The target is aminopyrimidine aminohydrolase from Dielma fastidiosa: MTFMEETIHNSLAVWDACLQTKFIKEMLAGTLPMEKFAFYLIQDTLYLNSYAKVLGKAIYLAENLNEIQLYTLILSFVTDTEAKVRHDYLHQLKMAENILETAEETAVNKQYTHFLLELAKTNDSAQILMGILPCMLSYAYIFHKLAADTVSQSPYSDFIKGYAEENINEEFKLWCEFADAKCETVNALKKKELSAIFEKASKFELAFWEMAYKEDTK

The starting design is a minibinder of 68 residues: MLSDAEKVRIVAMLMFGMRYLYRLLRIYAFRALTSSDPEEREEARRKAARASSRIDRMRQMLREVLRQ

The predicted pose of the binder on its target:
Amino acid sequence: MTFMEETIHNSLAVWDACLQTKFIKEMLAGTLPMEKFAFYLIQDTLYLNSYAKVLGKAIYLAENLNEIQLYTLILSFVTDTEAKVRHDYLHQLKMAENILETAEETAVNKQYTHFLLELAKTNDSAQILMGILPCMLSYAYIFHKLAADTVSQSPYSDFIKGYAEENINEEFKLWCEFADAKCETVNALKKKELSAIFEKASKFELAFWEMAYKEDTK
Amino acid sequence: MLSDAEKVRIVAMLMFGMRYLYRLLRIYAFRALTSSDPEEREEARRKAARASSRIDRMRQMLREVLRQ
Repeated sequence: MTFMEETIHNSLAVWDACLQTKFIKEMLAGTLPMEKFAFYLIQDTLYLNSYAKVLGKAIYLAENLNEIQLYTLILSFVTDTEAKVRHDYLHQLKMAENILETAEETAVNKQYTHFLLELAKTNDSAQILMGILPCMLSYAYIFHKLAADTVSQSPYSDFIKGYAEENINEEFKLWCEFADAKCETVNALKKKELSAIFEKASKFELAFWEMAYKEDTK
Repeated sequence: MLSDAEKVRIVAMLMFGMRYLYRLLRIYAFRALTSSDPEEREEARRKAARASSRIDRMRQMLREVLRQ
């Protein structure tokens, strides 16, 4: 197994725990209250602002144009049409634009974004990369599982379930090859530190799903 | 027609799906421009077109669900 294959393998228990959160379970069952989903979207929007700044630091530290292009792929997800679709949905709830201007990160969200911003301050491109990858990779893993578990009850459900067959491996292959290449020459102690960063970011992803559900109840 | 909770489920799955497909679309576009294998480039172009078409359909579904 490569470094990243082992690192991802060691994080699967945490990513599986994300699927077992009340937020994800109720979303899959069709019982998640709209307020909890809206709260998640607000917190995710705030998180992605800091994430984009960390990506900017990764681009600054990149060694070549190919690396810049790869980080730009990630940045475009954050800053383009996906973000606009999210804002349009929140706007249709008739609250989102004003809420986004005054909303504050929860304590969990602040801890996660602080962790990422502190990685950016290290000027260590490998540490930054390991911190930013779990957000994307756990999301792809979770979405793939959710789409596969969707019960076909309508054309919408059937359509969503059909996407469970999309090749998740293409995204994993791209980012694992990039990360394995970047980490190839570091010693065993450094690799242990890098995998610990990836695992910590994965645990923040779990905490984020838990916070998104718990905060609405209090 | 659809309950509030079922709307949430469908909207969430469409938004998650579009985020995923947008990432795949950009990855396929990257492969189409950078691969040294002509067959890989052509396959990447086909996958990009397919992902783009699926995203367009998801956007239409999202608008339909939100209008109900």

The site is built mostly from helices, and the binder's first helix makes most of the contacts. Near its middle, binder Phe16 sits in a largely aromatic pocket of the target, while binder Arg19 forms a salt bridge with target Asp44. The second helix lies against target Tyr156, Phe159 and Tyr163.

All structures and binding effects here are computed, and none of these binders has been made or assayed. Each mutant carries one mutation in the binder and is compared with the parent sequence, meaning the best design so far.

Q: Val8, in the first helix, nestles among target Leu32, Met34 and Phe37. What does Val8Asn do?

A: It is predicted to be tolerated, and the parent sequence stays. Of those neighbors, asparagine keeps only Met34. New contacts elsewhere, such as binder Leu2 with target Tyr156, may offset the loss.

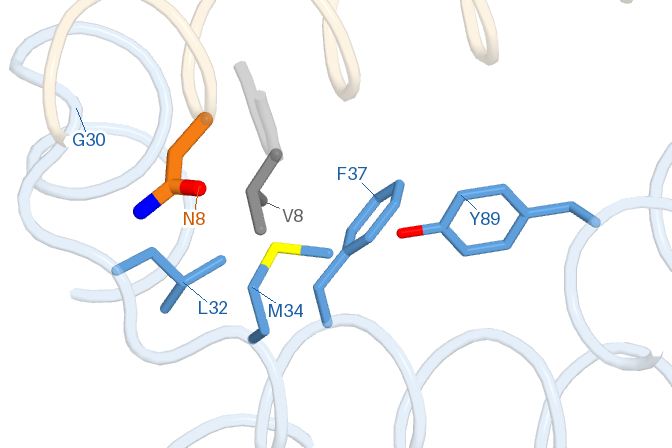
Val8Asn is shown near Leu32, Met34 and Phe37, with the old side chain gray, the new one orange and these target residues blue. In every panel, a dashed line is a polar contact in that particular model; the text follows the consensus of the predictions, so the two can differ.

Q: Leu14, further along that helix, only grazes target Ile160. How does Leu14Val fare?

A: Predicted binding is weaker, so the mutation is dropped. Valine grazes the same residue, and the contacts do not explain the result. Its branching close to the backbone may suit the helix less well.

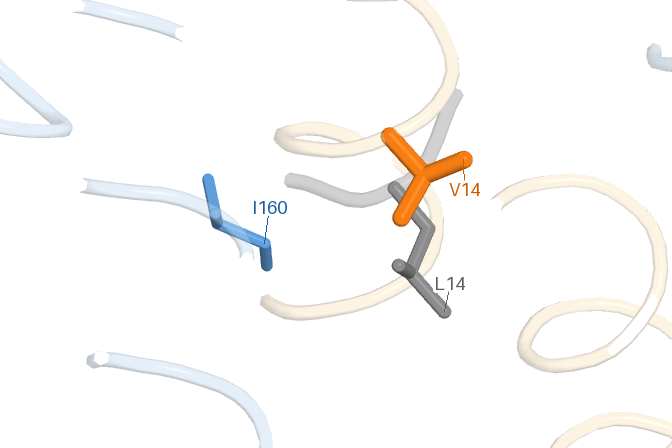
Leu14Val is shown beside target Ile160.

Q: Binder Phe16 touches target Met27, Tyr40, Tyr139, Phe143 and Trp209. What follows from Phe16Gln?

A: The mutation is predicted to be damaging and is not kept. Glutamine hydrogen-bonds to Tyr139 and still meets Phe143, but loses Met27, Tyr40 and Trp209. Polar bonding probably cannot repay the loss of a broad, buried ring.

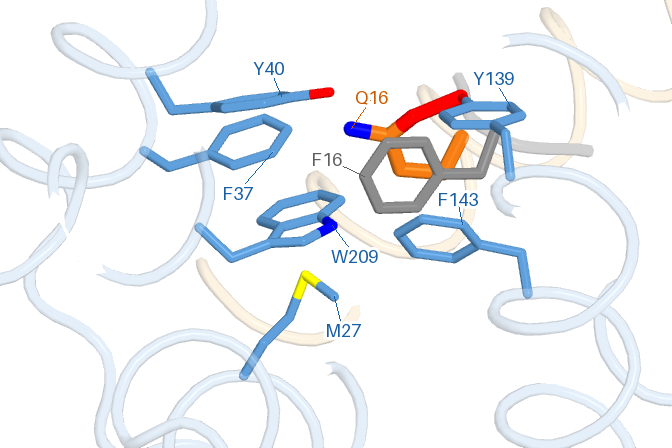
Phe16Gln is shown among target Met27, Tyr40, Tyr139, Phe143 and Trp209.

Q: Val11, in the first helix, rests against target Phe37 and Tyr89. What happens with Val11Leu?

A: This mutant is inferior by the score, and valine stays. Leucine keeps Tyr89, adding a backbone hydrogen bond, but trades Phe37 for target Met34. Binder Asp4, Ala5 and Met15 also lose contacts, suggesting that the larger side chain shifts how the helix sits.

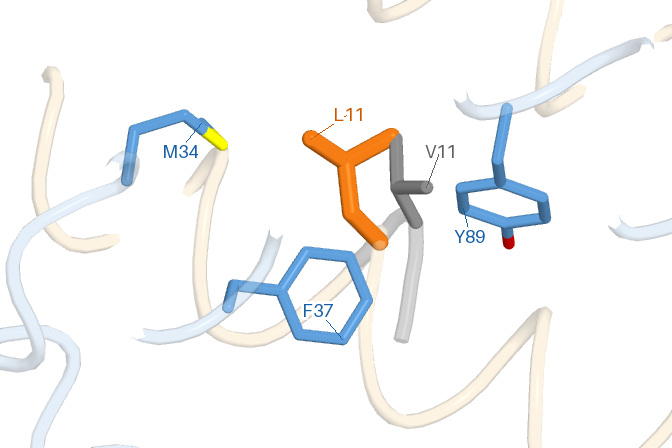
Val11Leu appears with target Met34, Phe37 and Tyr89.

Q: Arg26, late in the first helix, touches target Phe77, hydrogen-bonds to Ser76 and forms a salt bridge with Asp80. Does Arg26Lys matter?

A: It is predicted to be neutral, leaving the parent sequence in place. Lysine gives up those interactions and merely brushes target Leu73 and Ser76. The arginine's polar contacts seem to add little, perhaps because water competes for them.

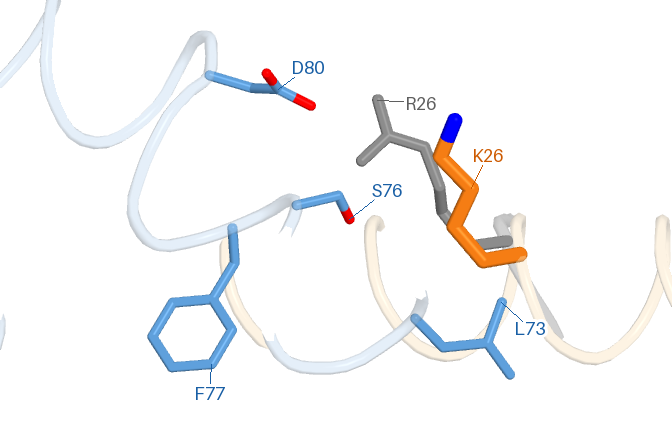
Arg26Lys is drawn with target Leu73, Ser76, Phe77 and Asp80.

Q: Ala5, near the start of the first helix, touches Thr31 in a target loop. What is the effect of Ala5Arg?

A: Predicted binding is about the same, and alanine is retained. Arginine reaches target Gly30 as well as Thr31 but forms no salt bridge. This edge of the site probably has room for a long side chain without rewarding it.

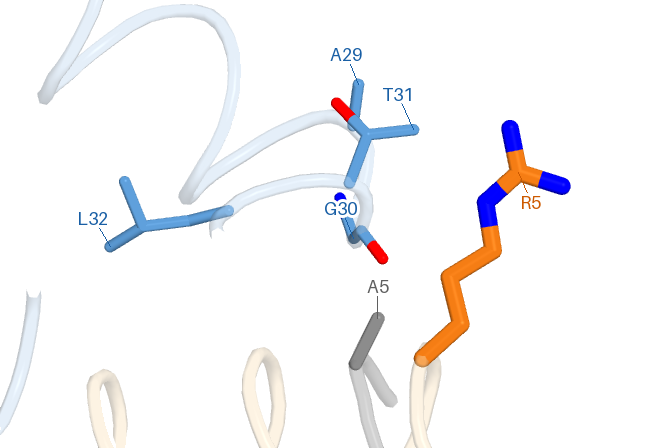
Ala5Arg is shown by target Ala29, Gly30, Thr31 and Leu32.

Q: Arg23, in the first helix, lies against target Phe77 and pairs its charge with Glu171. How does Arg23Met compare?

A: The swap is predicted to be tolerated, though it is not adopted. Methionine loses the salt bridge, still touches both residues, and adds target Leu73 and Met136. Nonpolar contact plausibly substitutes for the charge pair.

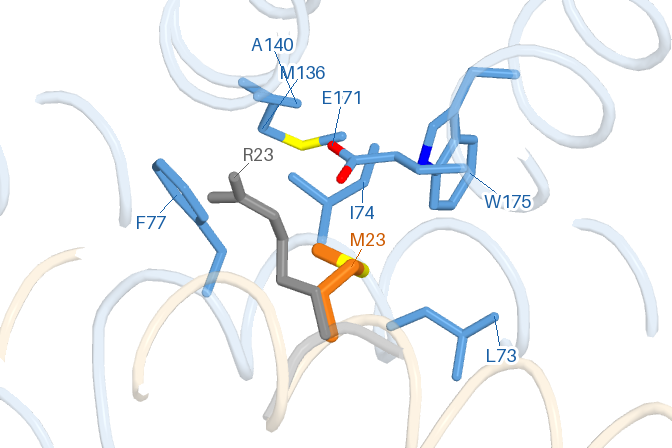
Arg23Met appears among target Leu73, Phe77, Met136 and Glu171.

Q: Asp4, at the beginning of the first helix, contacts target Met34. What does Asp4Ser change?

A: Predicted binding hardly moves, so the parent sequence stands. Serine makes only glancing contact with Met34. Neither that peripheral contact nor the negative charge appears to be important.

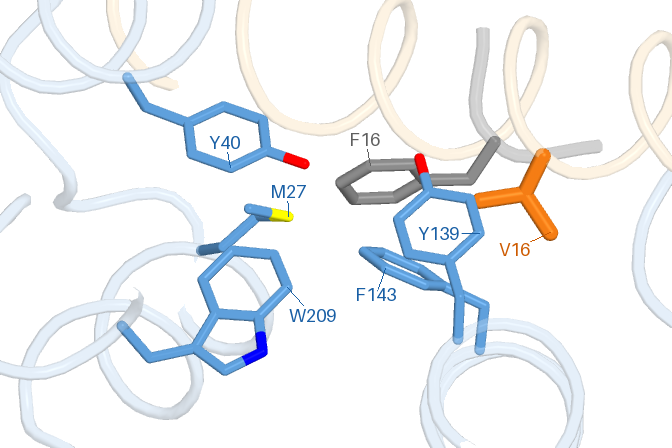
Asp4Ser is shown next to target Met34.

Q: The ring of binder Phe16 spans the target pocket from Met27 and Tyr40 to Tyr139, Phe143 and Trp209. What about Phe16Val?

A: It is predicted to weaken binding greatly and is discarded. Within the pocket, valine reaches only Tyr139 and Phe143. It likely fares worse than glutamine because it is shorter, has no side-chain hydrogen bond to offer and is less suited to a helix.

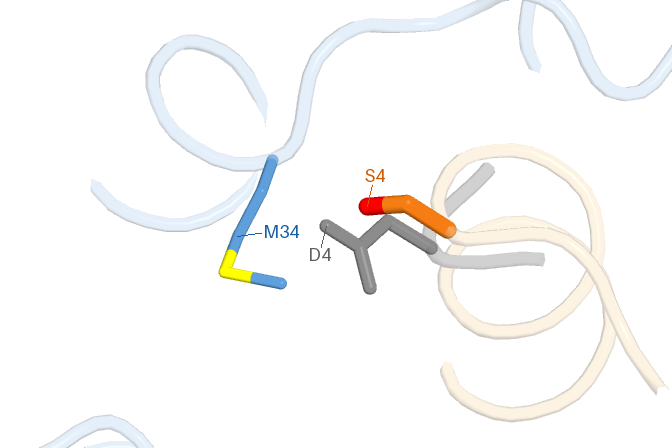
Phe16Val is drawn with target Met27, Tyr40, Tyr139, Phe143 and Trp209.

Q: Arg31, toward the end of the first helix, forms a salt bridge with target Glu170. How does Arg31Pro turn out?

A: The mutation is predicted to be deleterious, and arginine stays. Proline has no lasting contact with the target, and the bridge from binder Arg26 to target Asp80 also disappears. Because proline lacks the backbone hydrogen that a helix uses for bonding, local distortion may add to the cost.

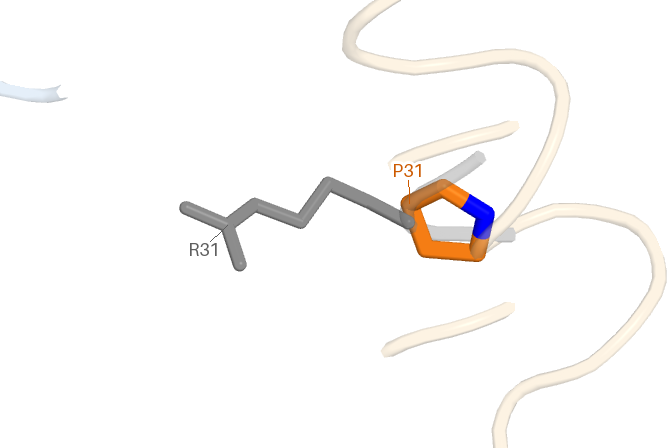
Arg31Pro is shown with the old binder overlaid on the new pose and no target residue near enough to draw.

Q: Binder Phe16 has target Met27, Tyr40, Tyr139, Phe143 and Trp209 around it. What happens with a different ring, in Phe16His?

A: Predicted binding is weaker, so phenylalanine remains. Like glutamine, histidine hydrogen-bonds to Tyr139 and touches Phe143 while losing the rest of the pocket. Together, the substitutions here suggest that the side chain needs to be both large and nonpolar.

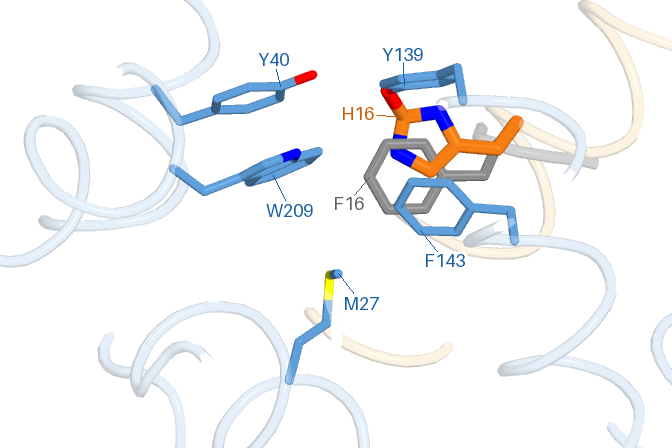
Phe16His appears amid target Met27, Tyr40, Tyr139, Phe143 and Trp209.

Q: Arg59, in the second helix, just skims target Thr81 and Val85. What comes of Arg59Asn?

A: The mutant is level with the parent sequence by the score and does not replace it. Asparagine makes no consistent target contact, but there was probably little to lose here.

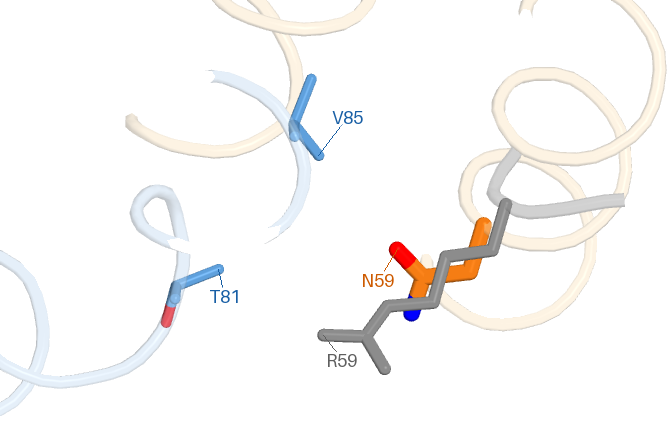
Arg59Asn is shown with target Thr81 and Val85.

Q: Binder Ala5 meets the target at Thr31. Does Ala5Gln make a difference?

A: It is predicted to be neutral and is not carried forward. Glutamine touches the same threonine without adding a hydrogen bond. As with arginine, the extra length probably finds little to engage.

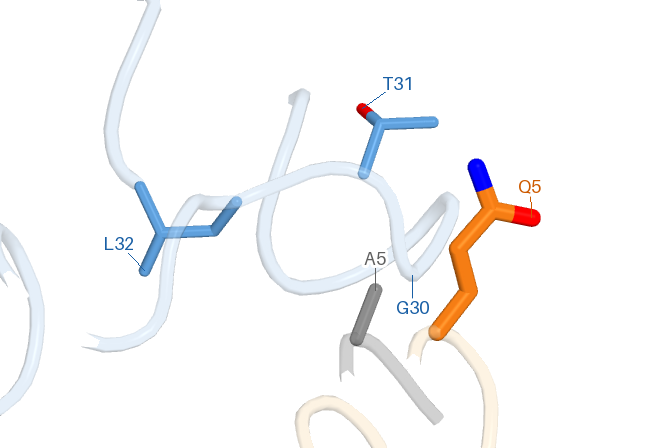
Ala5Gln is drawn beside target Gly30, Thr31 and Leu32.

Q: Binder Arg59 lies at the fringe of target Thr81 and Val85. How does Arg59His fare?

A: Predicted binding is essentially unchanged, and the parent sequence is kept. Histidine only brushes Val85. Its agreement with asparagine suggests that this position contributes little to the interface.

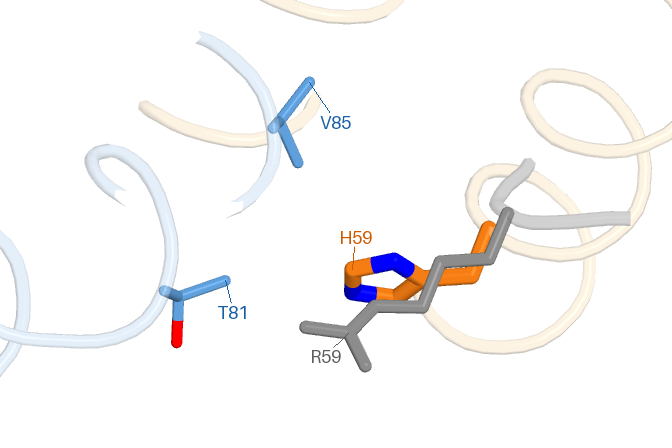
Arg59His appears near target Thr81 and Val85.

Q: Ile10, in the first helix, leans on target Tyr156. What does Ile10Asp do?

A: It is predicted to strengthen binding, and this mutant becomes the parent sequence. Aspartate keeps the Tyr156 contact and adds a hydrogen bond to Ser154 in a target loop. That bond is the likely source of the gain, since a carboxylate can accept a hydrogen bond where isoleucine's side chain cannot.

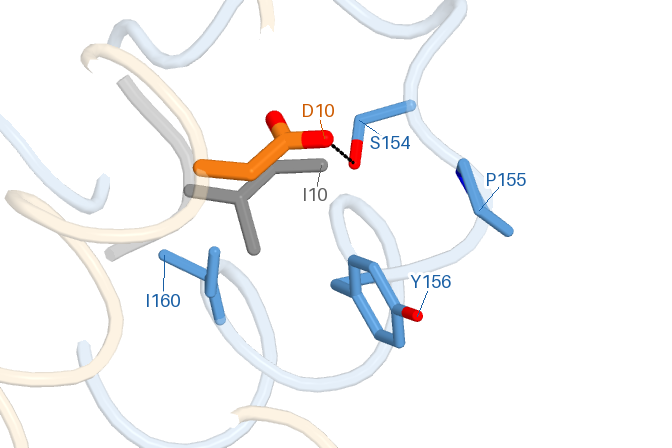
Ile10Asp is shown with target Ser154, Pro155, Tyr156 and Ile160.

Q: Phe30, late in the first helix, sits against target Gln69, Leu70, Leu73 and Leu174. With binder Asp10 in place, what is the effect of Phe30Tyr?

A: The mutation is predicted to be advantageous and joins Ile10Asp in the parent sequence. Tyrosine retains the ring's contacts and hydrogen-bonds to target Asn66. Next door, binder Arg31 gains a salt bridge with target Glu177, though it also nears the like charge of target Lys173. The benefit probably comes from adding a polar bond while preserving the nonpolar fit.

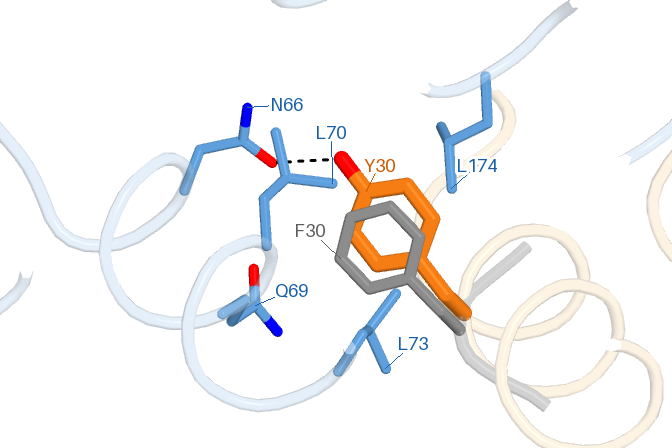
Phe30Tyr is drawn among target Asn66, Gln69, Leu70, Leu73 and Leu174.

Q: Ala12, within the first helix, tucks against target Met27 and Phe37. What follows from Ala12Pro?

A: The mutant is inferior by the score and is set aside. Proline touches the same residues, but contacts shift at binder Ala5, Val8 and Arg9, with Val8 losing target Phe37. This pattern suggests a disturbed helix.

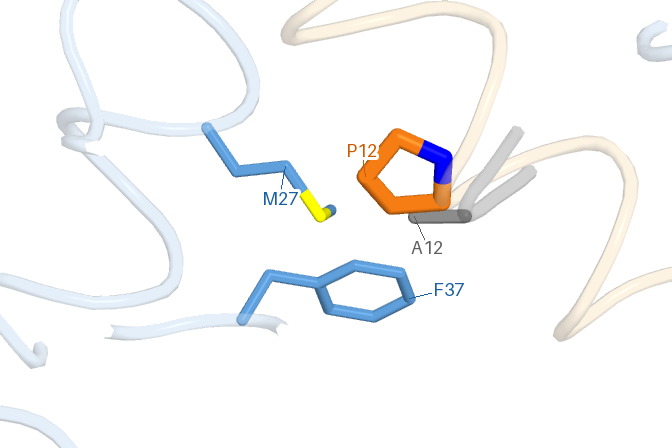
Ala12Pro is shown against target Met27 and Phe37.

Q: Met58, in the second helix, now contacts target Phe159 and Ile160. How does Met58Lys compare?

A: It is predicted to be severely damaging, so methionine stays. Lysine loses Ile160 and scarcely reaches Phe159, while binder Tyr20 loses hydrogen bonds to target His144 and the backbone of target Asn167. A charge is probably unwelcome on this nonpolar patch, and the disruption appears to spread to the first helix.

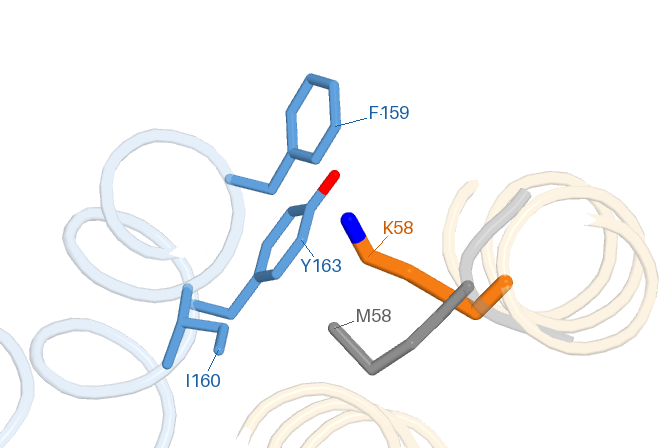
Met58Lys appears with target Phe159, Ile160 and Tyr163.

The best design overall carries Ile10Asp and Phe30Tyr, and its predicted binding is far stronger than that of the starting design, with a confidently modelled interface: MLSDAEKVRDVAMLMFGMRYLYRLLRIYAYRALTSSDPEEREEARRKAARASSRIDRMRQMLREVLRQ

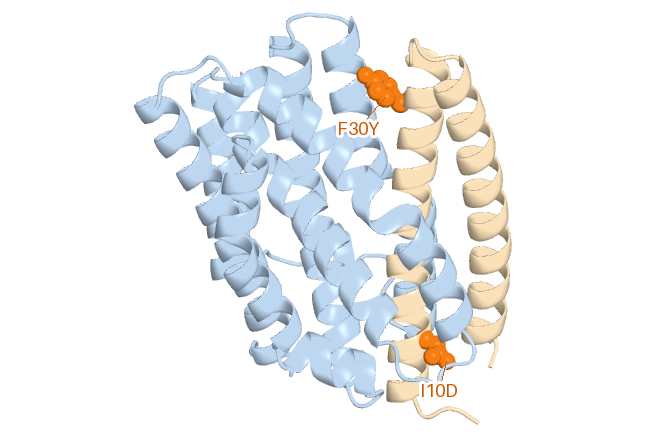
The final complex is shown with the target pale blue, the binder pale orange and the side chains from Ile10Asp and Phe30Tyr as orange spheres.

Against this target, the predictions favor a binder with nonpolar anchors: phenylalanine at position 16 for the aromatic pocket, and methionine at 58 against target Phe159 and Ile160. They also favor hydrogen bonds that preserve existing contacts, with aspartate at 10 reaching target Ser154 and tyrosine at 30 reaching target Asn66. Valine at 11 is preferred to leucine, and leucine at 14 to valine.

Binder positions 4, 5, 8, 23, 26 and 59 are predicted to accept the single substitutions tried, making them the likeliest places for variation. The changes to avoid, by these predictions, are a smaller or more polar residue at 16, lysine at 58, and proline in the first helix, as at 12 or 31.